# Side chains at the interface of a minibinder and an S-protein homolog

The starting design is a 70-residue minibinder that lays its first and third helices against the strands and loops of its target, an S-protein homolog from Maleae. All structures and outcomes described here are predicted by a model, and none has been measured.

Target sequence: MKGTILRQFSYSLLLLVFSICPSTSDIFPGKKHFVRVVNDLEAKRLDVHCYSADDVIDRTLSTKGEQLEFEFRSVVNTYWNCSMNSVVGHVEIEAYISEDPLIDECGGVHCIWNAREDGIYLYRIKHSDYVKKYDWIPKPLRVRSIKRNVRP

Starting binder: QQRPSPEVRRARRAFFREMHRYKRAGDARGAERLYRAYAAYFQENDPEFYRFARREYLRFIARYNARQRQ

Co-folded model of the target and the binder:
């Protein structure tokens, strides 16, 4: 048995006092997790709106290769959705869902999403591959046909 | 460590998404209707998420009411 580990736990006992707070959400501060959204579109901007219960993050990813990554503490009922908008369309994805099969599919502390011309892909860390999870919803028709009778 | 059923998980995600829409729009009536539509279901089938849903709804209403006083 490793006595060194017990000694290290002894030093962290003072830190554990703060973990004994009465609220369930205060007992477990949660492990750090990350969502990453990557613009993988050719020469197209990607507008990203991510939200949780507590926070909202808005970012424009102007060129291919740009990314948004943010960290959070994952506890029970931690959810992050991301809405994406580009010239190819729009979509809302469930980017992180605590205690969900999605987390197993991400395969690590990062859930990594790539926006491509044909949809939104999840990078599966343990498989080193990508799986398409969402299709774009196409933009509606242009207003041109509606405005053809308007005269200033 | 137990996972909620697929049905319960779908309900959690729908509530989370729709409540965000009402909160973003400042739509207190919509948020109330959504909360009341789900409250009994979560209370019976998902007490842990019920506490989350109630807290989220009440926080929004409190913030909404504070803005109305200004």
């Amino acid at each position: 048995m490793k006595g060194t580990i017990l000694r290290q736990f002894s030093y962290s006992l003072l830190l554990l006092v703060f973990s004994i707070c009465p609220s369930t959400s205060d007992i477990f501060p949660g492990k750090k997790h990350f969502v990453r959204v990557v613009n993988d579109l050719e020469a197209k901007r990607l507008d990203v709106h991510c939200y949780s219960a507590d926070d909202v993050i808005d970012r424009t990813l102007s060129t291919k290769g740009e990314q948004l990554e943010f960290e959070f503490r994952s506890v029970v009922n931690t959810y992050w959705n991301c809405s994406m908008n580009s010239v190819v369309g729009h979509v809302e994805i469930e980017a992180y869902i605590s205690e969900d099969p999605l987390i197993d599919e991400c395969g690590g502390v990062h859930c990594i999403w790539n926006a491509r011309e044909d949809g939104i892909y999840l990078y599966r860390i343990k498989h080193s591959d990508y799986v398409k999870k969402y299709d774009w919803i196409p933009k509606p028709l242009r207003v041109r046909s509606i405005k053809r009778n308007v005269r200033p | 460590q137990q996972r909620p059923s697929p049905e319960v998980r779908r309900a959690r995600r729908a509530f989370f998404r729709e409540m965000h829409r009402y909160k973003r729009a400042g739509d207190a009536r919509g948020a109330e209707r959504l909360y009341r539509a789900y409250a009994a279901y979560f209370q019976e089938n998902d007490p842990e998420f019920y506490r989350f849903a109630r807290r989220e709804y009440l926080r929004f209403i409190a913030r909404y009411n504070a803005r109305q006083r200004q």

On binder helix 1, Arg9 and Arg13 meet an acidic patch formed by target Glu94 and Asp100. Further along, binder Phe16 lies against target Tyr51 and Tyr79, while binder His20 and Arg24 hydrogen-bond to target His49. Helix 3 runs past the target's loops, where its Arg59 pairs with target Asp54. Each round mutates the incumbent, the best design so far.

## The contact faces of helices 1 and 3

Round 1 changes binder Arg24 to Gln. The arginine rests against target His49 as well as hydrogen-bonding to it. Predicted binding is reduced, and the model cannot place the variant reliably. Glutamine can also form hydrogen bonds, but it may not reproduce that contact in this pose.

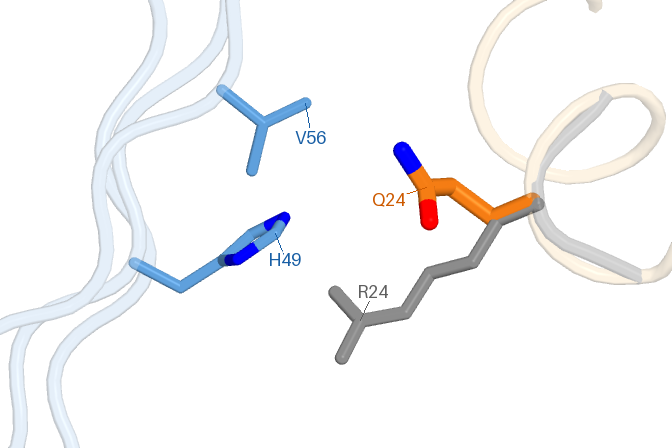
Arg24 to Gln, overlaid on the earlier pose, with the old side chain in gray, the new one in orange, and target His49 and Val56 in blue. The close-ups each come from a single predicted structure, whose polar contacts are dashed; some don't hold up in repeat predictions, and the text doesn't count them.

Round 2 mutates binder Arg59 to Tyr, replacing the salt-bridge partner of target Asp54. The variant is far less likely to bind, by the model. Its position on the target is uncertain, plausibly because a neutral ring cannot supply the charge pairing that holds helix 3 to this loop.

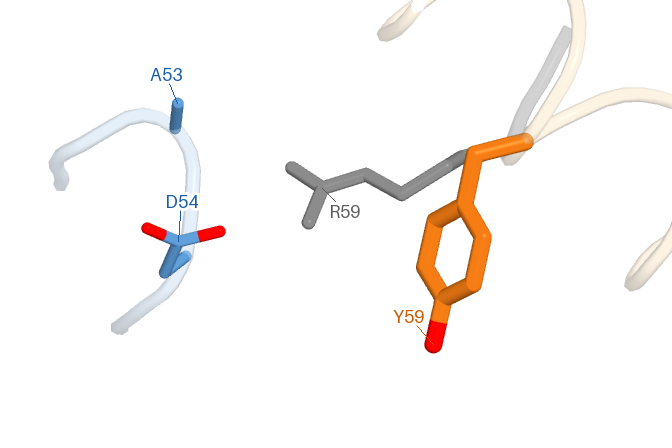
Arg59 to Tyr on the earlier pose, beside target Ala53 and Asp54.

In round 3 the mutation is binder Arg13 to Phe. The arginine lies against target Glu94 and Ile97 and forms salt bridges with Glu94 and Asp100. Predicted affinity is much lower, with no dependable complex. Phenylalanine might suit Ile97, but it probably leaves the neighboring carboxylates short of a partner.

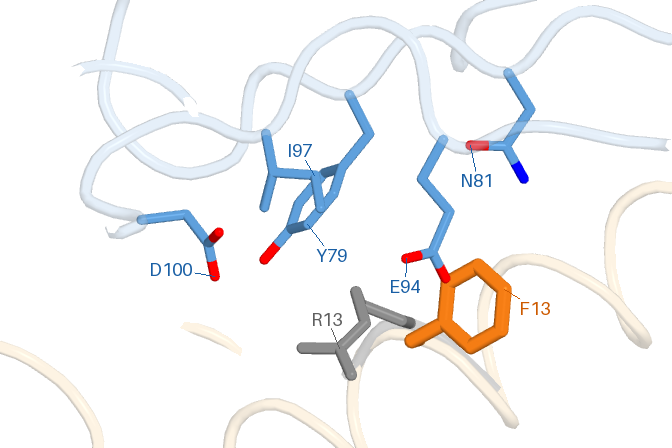
Arg13 to Phe on the earlier pose, near target Glu94, Ile97 and Asp100.

Round 4 takes binder Glu48 to Ile. The glutamate touches target Val76 and sits near the like charge of target Glu99. The calculation strongly disfavors the change and settles on no pose. The contacts do not explain this, since isoleucine should relieve repulsion and suit a valine neighbor.

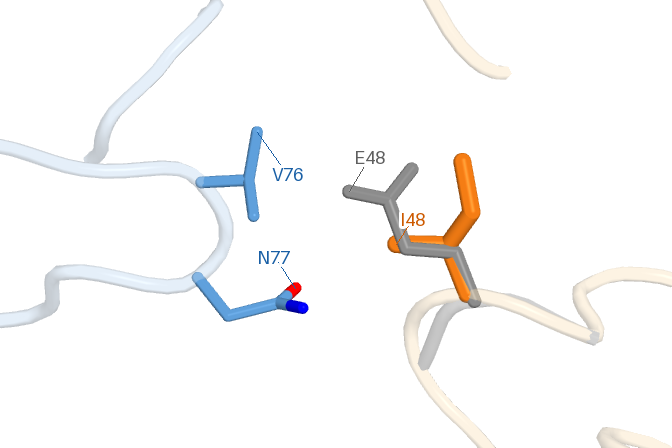
Glu48 to Ile on the earlier pose, with target Val76 and Asn77.

Round 5 changes binder Phe16 to Ser, where the ring contacts target Tyr51, Ser52, Tyr79 and Asn81. This variant is predicted to bind much more weakly, and its placement is unresolved. Serine is probably too short to reach across to the target's strands.

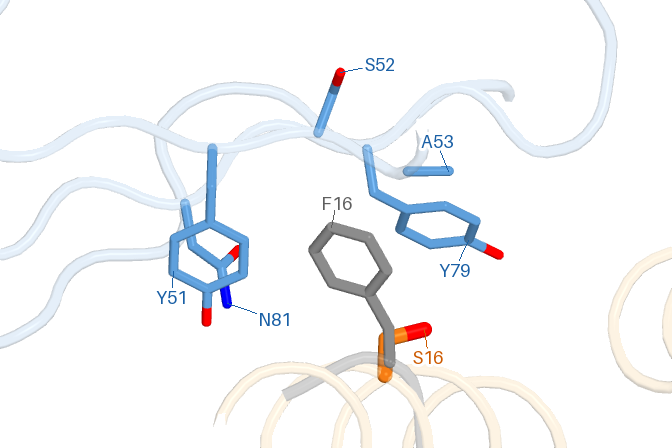
Phe16 to Ser on the earlier pose, facing target Tyr51, Tyr79 and Asn81.

Round 6 tries binder Glu48 to Lys, reversing the charge beside target Val76 and Glu99. Predicted binding is sharply reduced, and no reliable pose emerges. With both isoleucine and lysine disfavored, the glutamate may have a role that its contacts do not reveal.

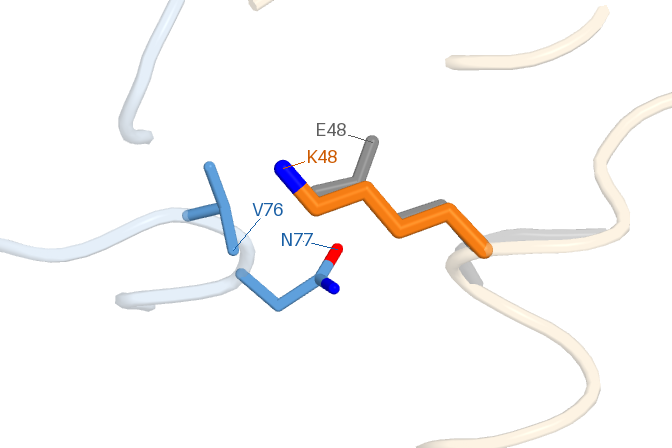
Glu48 to Lys on the earlier pose, with target Val76 and Asn77.

## Helix 1 along the target's strands

Round 7 combines binder Arg24 to Leu with Arg36 to Asp. Arg24 hydrogen-bonds to target His49, whereas Arg36, on helix 2, has no lasting contact with the target. Predicted affinity is far lower, and the complex is poorly defined. Leucine cannot keep the hydrogen bond, but the charge reversal on helix 2 could also be responsible.

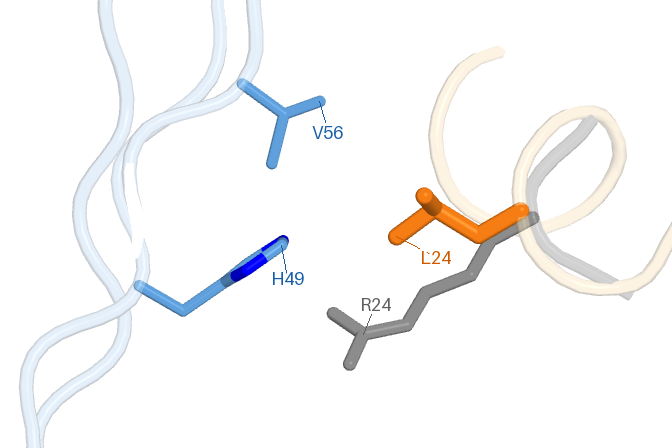
Arg24 to Leu on the earlier pose, near target His49 and Val56.

Round 8 pairs binder Phe16 to His with Lys23 to Trp. The phenylalanine lies on the target's Tyr51 and Tyr79 patch, and the lysine grazes target Ala53. By the model, the pair is much less likely to bind and has no clear pose. A smaller, more polar ring may fit the patch poorly, or tryptophan may crowd the loop. The starting design remains the incumbent.

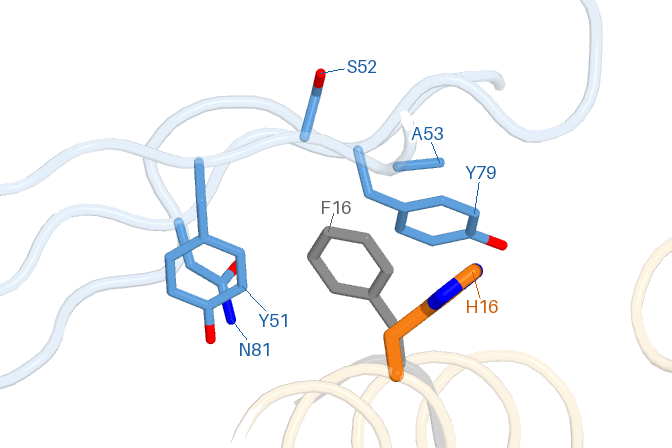
Phe16 to His on the earlier pose, facing target Tyr51, Tyr79 and Asn81.

Round 9 mutates binder Phe16 to Arg, again replacing the ring that meets target Tyr51, Ser52, Tyr79 and Asn81. Predicted binding is greatly improved, and the variant becomes the incumbent.

The binder shifts. Arg16 rests on target Tyr79 alone, and binder Phe52 now reaches that ring too. Binder Arg3 loses its salt bridge to target Asp104, while binder Arg12 and Arg13 leave target Tyr79 and Ile97, respectively. Arginine's long side chain may lie along the tyrosine while bringing positive charge toward an acidic surface, although no salt bridge from it appears.

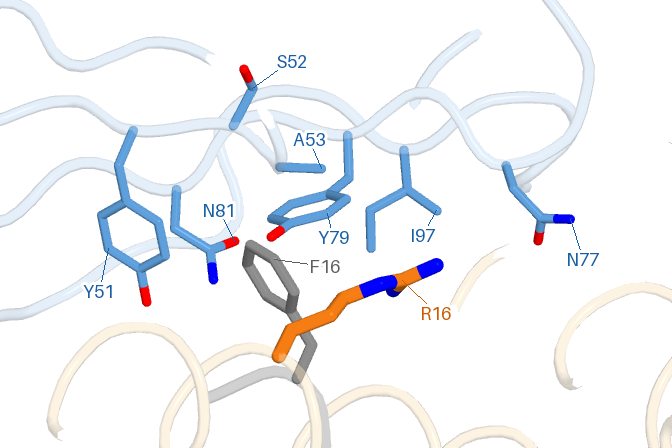
Phe16 to Arg among target Tyr51, Asn77, Tyr79 and Asn81.

Round 10 introduces binder Arg17 to Gln and Arg24 to Glu. In the shifted pose, these arginines touch target Glu92 and His49, respectively. Predicted affinity is higher, so both mutations are carried forward. Gln17 keeps the contact with Glu92, and Glu24 only brushes target His49 and Val56. Easing charge crowding on an arginine-rich helix may help, but neither mutation can be credited separately.

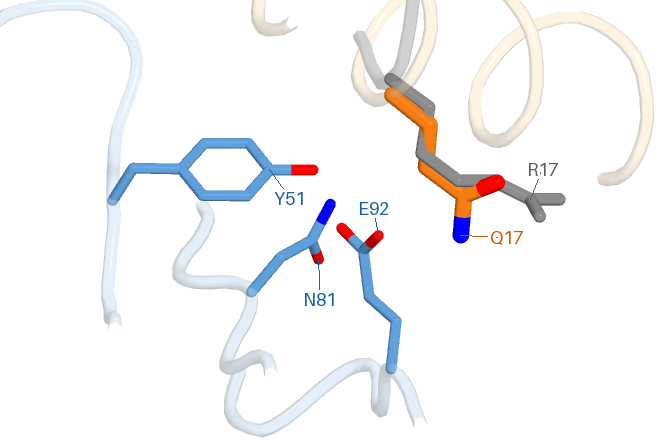
Arg17 to Gln near target Tyr51, Asn81 and Glu92.

## Around target Asn77 and Tyr79

Round 11 changes binder Phe49 to Tyr, at a ring that now makes only glancing contact with target Asn77. The variant is predicted to bind far more weakly and cannot be placed with confidence. So slight a contact does not explain the cost of an added hydroxyl.

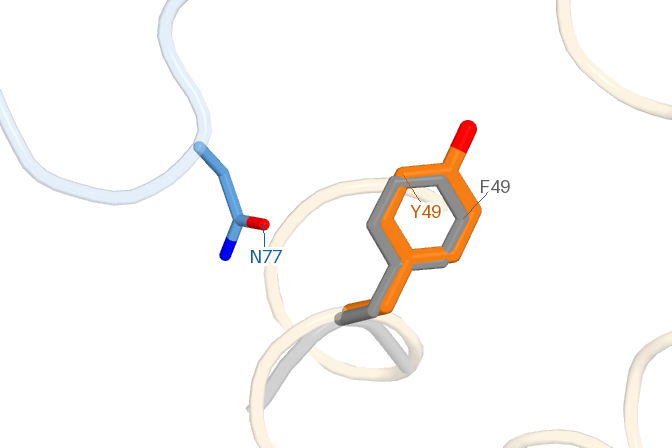
Phe49 to Tyr on the earlier pose, beside target Asn77.

Round 12 takes binder Arg16 to His, replacing the side chain on target Tyr79. The calculation heavily disfavors it and leaves the pose unsettled. Histidine is shorter and mostly neutral, so it probably lacks the reach and charge that arginine offers.

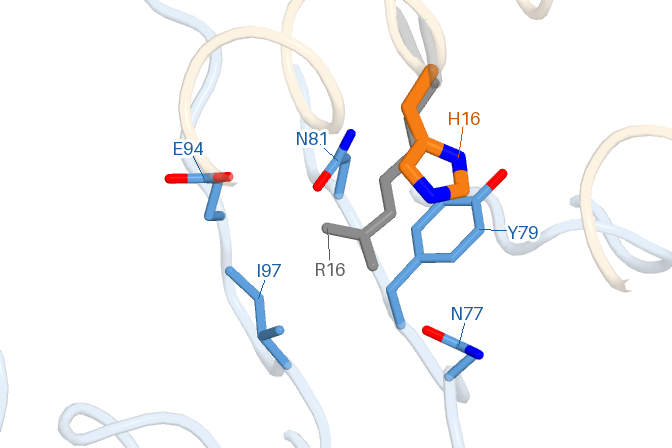
Arg16 to His on the earlier pose, near target Tyr79, Asn81 and Glu94.

## The margins of the interface and the tyrosine patch

Round 13 mutates binder Arg55 to Glu, at a helix 3 position with no persistent target contact. The design is predicted to bind more tightly and becomes the incumbent. Glu55 has no regular target partner either, but binder His20 now leans on target His49, and binder Arg63 forms a salt bridge with target Asp54. The effect seems indirect, perhaps arising from a changed charge balance along helix 3.

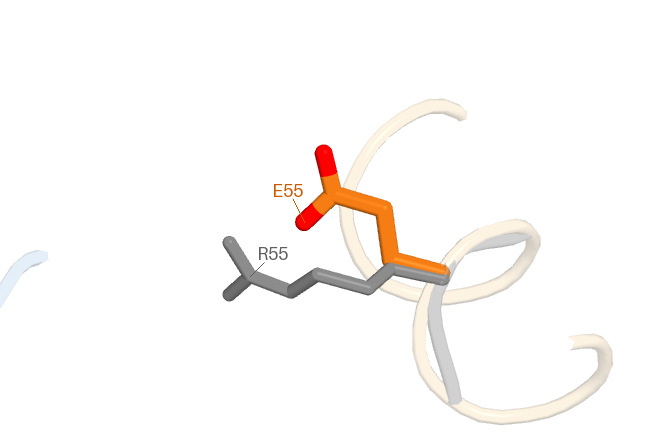
Arg55 to Glu, with no target residue close enough to draw.

Round 14 combines binder Phe49 to Tyr with Ile61 to Met. Phe49 skims target Asn77, and Ile61 has no consistent contact with the target. Predicted binding is greatly reduced, with no trustworthy pose. This round alone cannot apportion the loss between the two mutations.

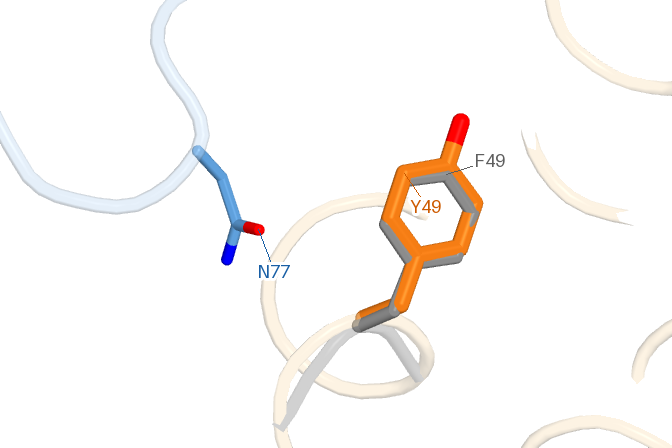
Phe49 to Tyr overlaid on the earlier pose, with target Asn77.

Round 15 changes binder Val8 to Thr, at a helix 1 site without a regular target partner. Predicted binding is essentially unchanged, and the incumbent keeps valine. Thr8 also lacks a partner, which may explain the tolerance. Binder Arg9 gains a salt bridge to target Glu94, to no evident benefit.

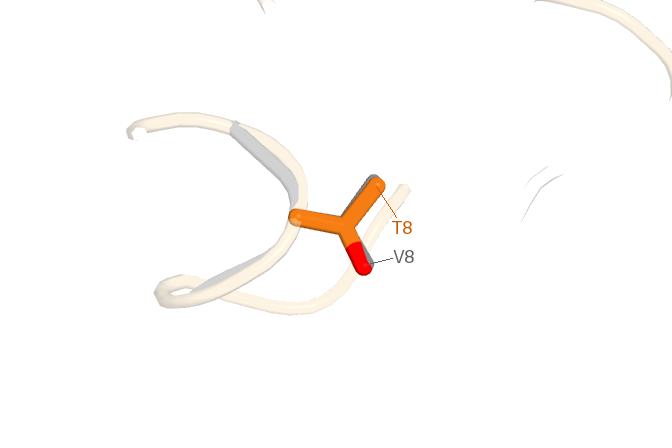
Val8 to Thr, with the old binder laid onto the new pose and no target residue near enough to draw.

Round 16 makes binder Phe49 to Tyr on its own, altering the ring that grazes target Asn77. Predicted affinity is about the same, so Phe49 stays. Tyr49 makes no sustained target contact, and binder His20 no longer leans on target His49.

The loss in round 14 therefore seems to involve Met61, alone or together with Tyr49. The contrast with round 11, where the binder still had Arg55, suggests that a mutation's effect can depend on the surrounding sequence.

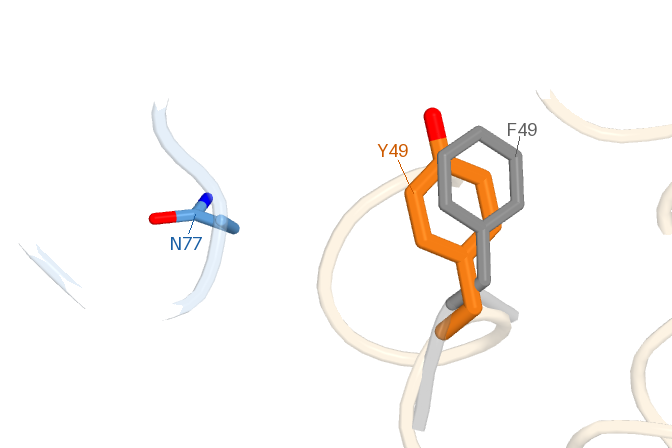
Phe49 to Tyr beside target Asn77.

Round 17 tries binder Arg16 to Ile, at the contact with target Tyr79. The model finds this variant far less likely to bind. Ile16 still touches Tyr79, so contact with the ring is evidently not enough. Taken with serine, histidine and phenylalanine, this suggests that the site favors length combined with positive charge.

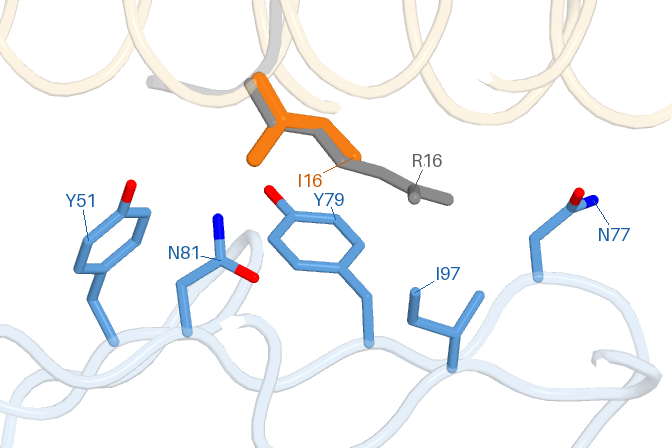
Arg16 to Ile among target Tyr51, Tyr79, Asn81 and Ile97.

Round 18 mutates binder Asn65 to Glu, late in helix 3, where the asparagine has no stable target contact. Predicted binding is about unchanged, and the incumbent stands. Glu65 likewise finds no partner, probably because it lies beyond the binding face.

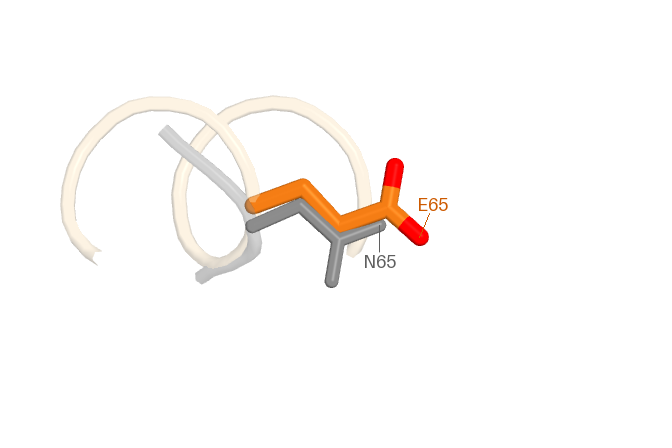
Asn65 to Glu, with no target residue close enough to show.

## The whole interface

The best design is the incumbent from round 13, carrying Phe16 to Arg, Arg17 to Gln, Arg24 to Glu and Arg55 to Glu. It is predicted to bind far more tightly than the starting design, and its interface is modelled with confidence.

Final binder: QQRPSPEVRRARRAFRQEMHRYKEAGDARGAERLYRAYAAYFQENDPEFYRFAREEYLRFIARYNARQRQ

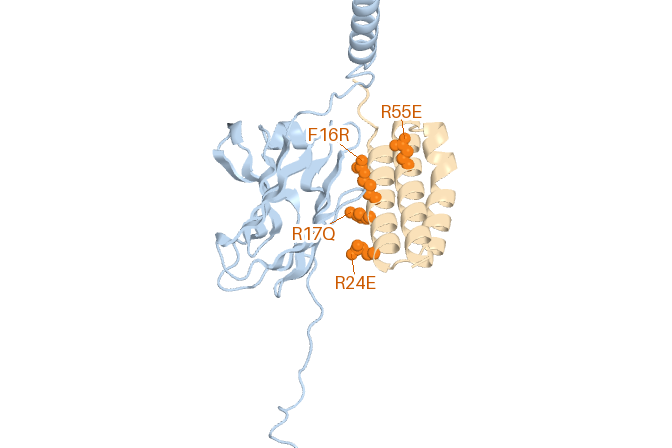
The final complex, with the target in pale blue, the binder in pale orange, and side chains that differ from the start as orange spheres.

Against this target, the predictions favor long, positive side chains facing the acidic sites: binder Arg9 at target Asp100, Arg13 at Glu94, and Arg59 and Arg63 at Asp54. At binder position 16, over target Tyr79, they prefer arginine to every alternative tried.

Mostly polar contacts complete the face. Binder His20 hydrogen-bonds to target His49 and rests on Tyr51, binder Lys23 bonds to the backbone of target Ala53, and binder Glu56 bonds to target Tyr79. Binder Gln17 and Phe52 lie against target Glu92 and Asn77, respectively. At the margins, the calculation favors less positive charge, through Glu55 and through Gln17 and Glu24 taken together.

The predictions argue against aromatic replacements for binder Arg13 or Arg59, shorter side chains at position 16, and isoleucine or lysine in place of Glu48, despite its nearness to target Glu99. Phenylalanine is the safer choice at binder position 49, where tyrosine at best leaves predicted binding unchanged.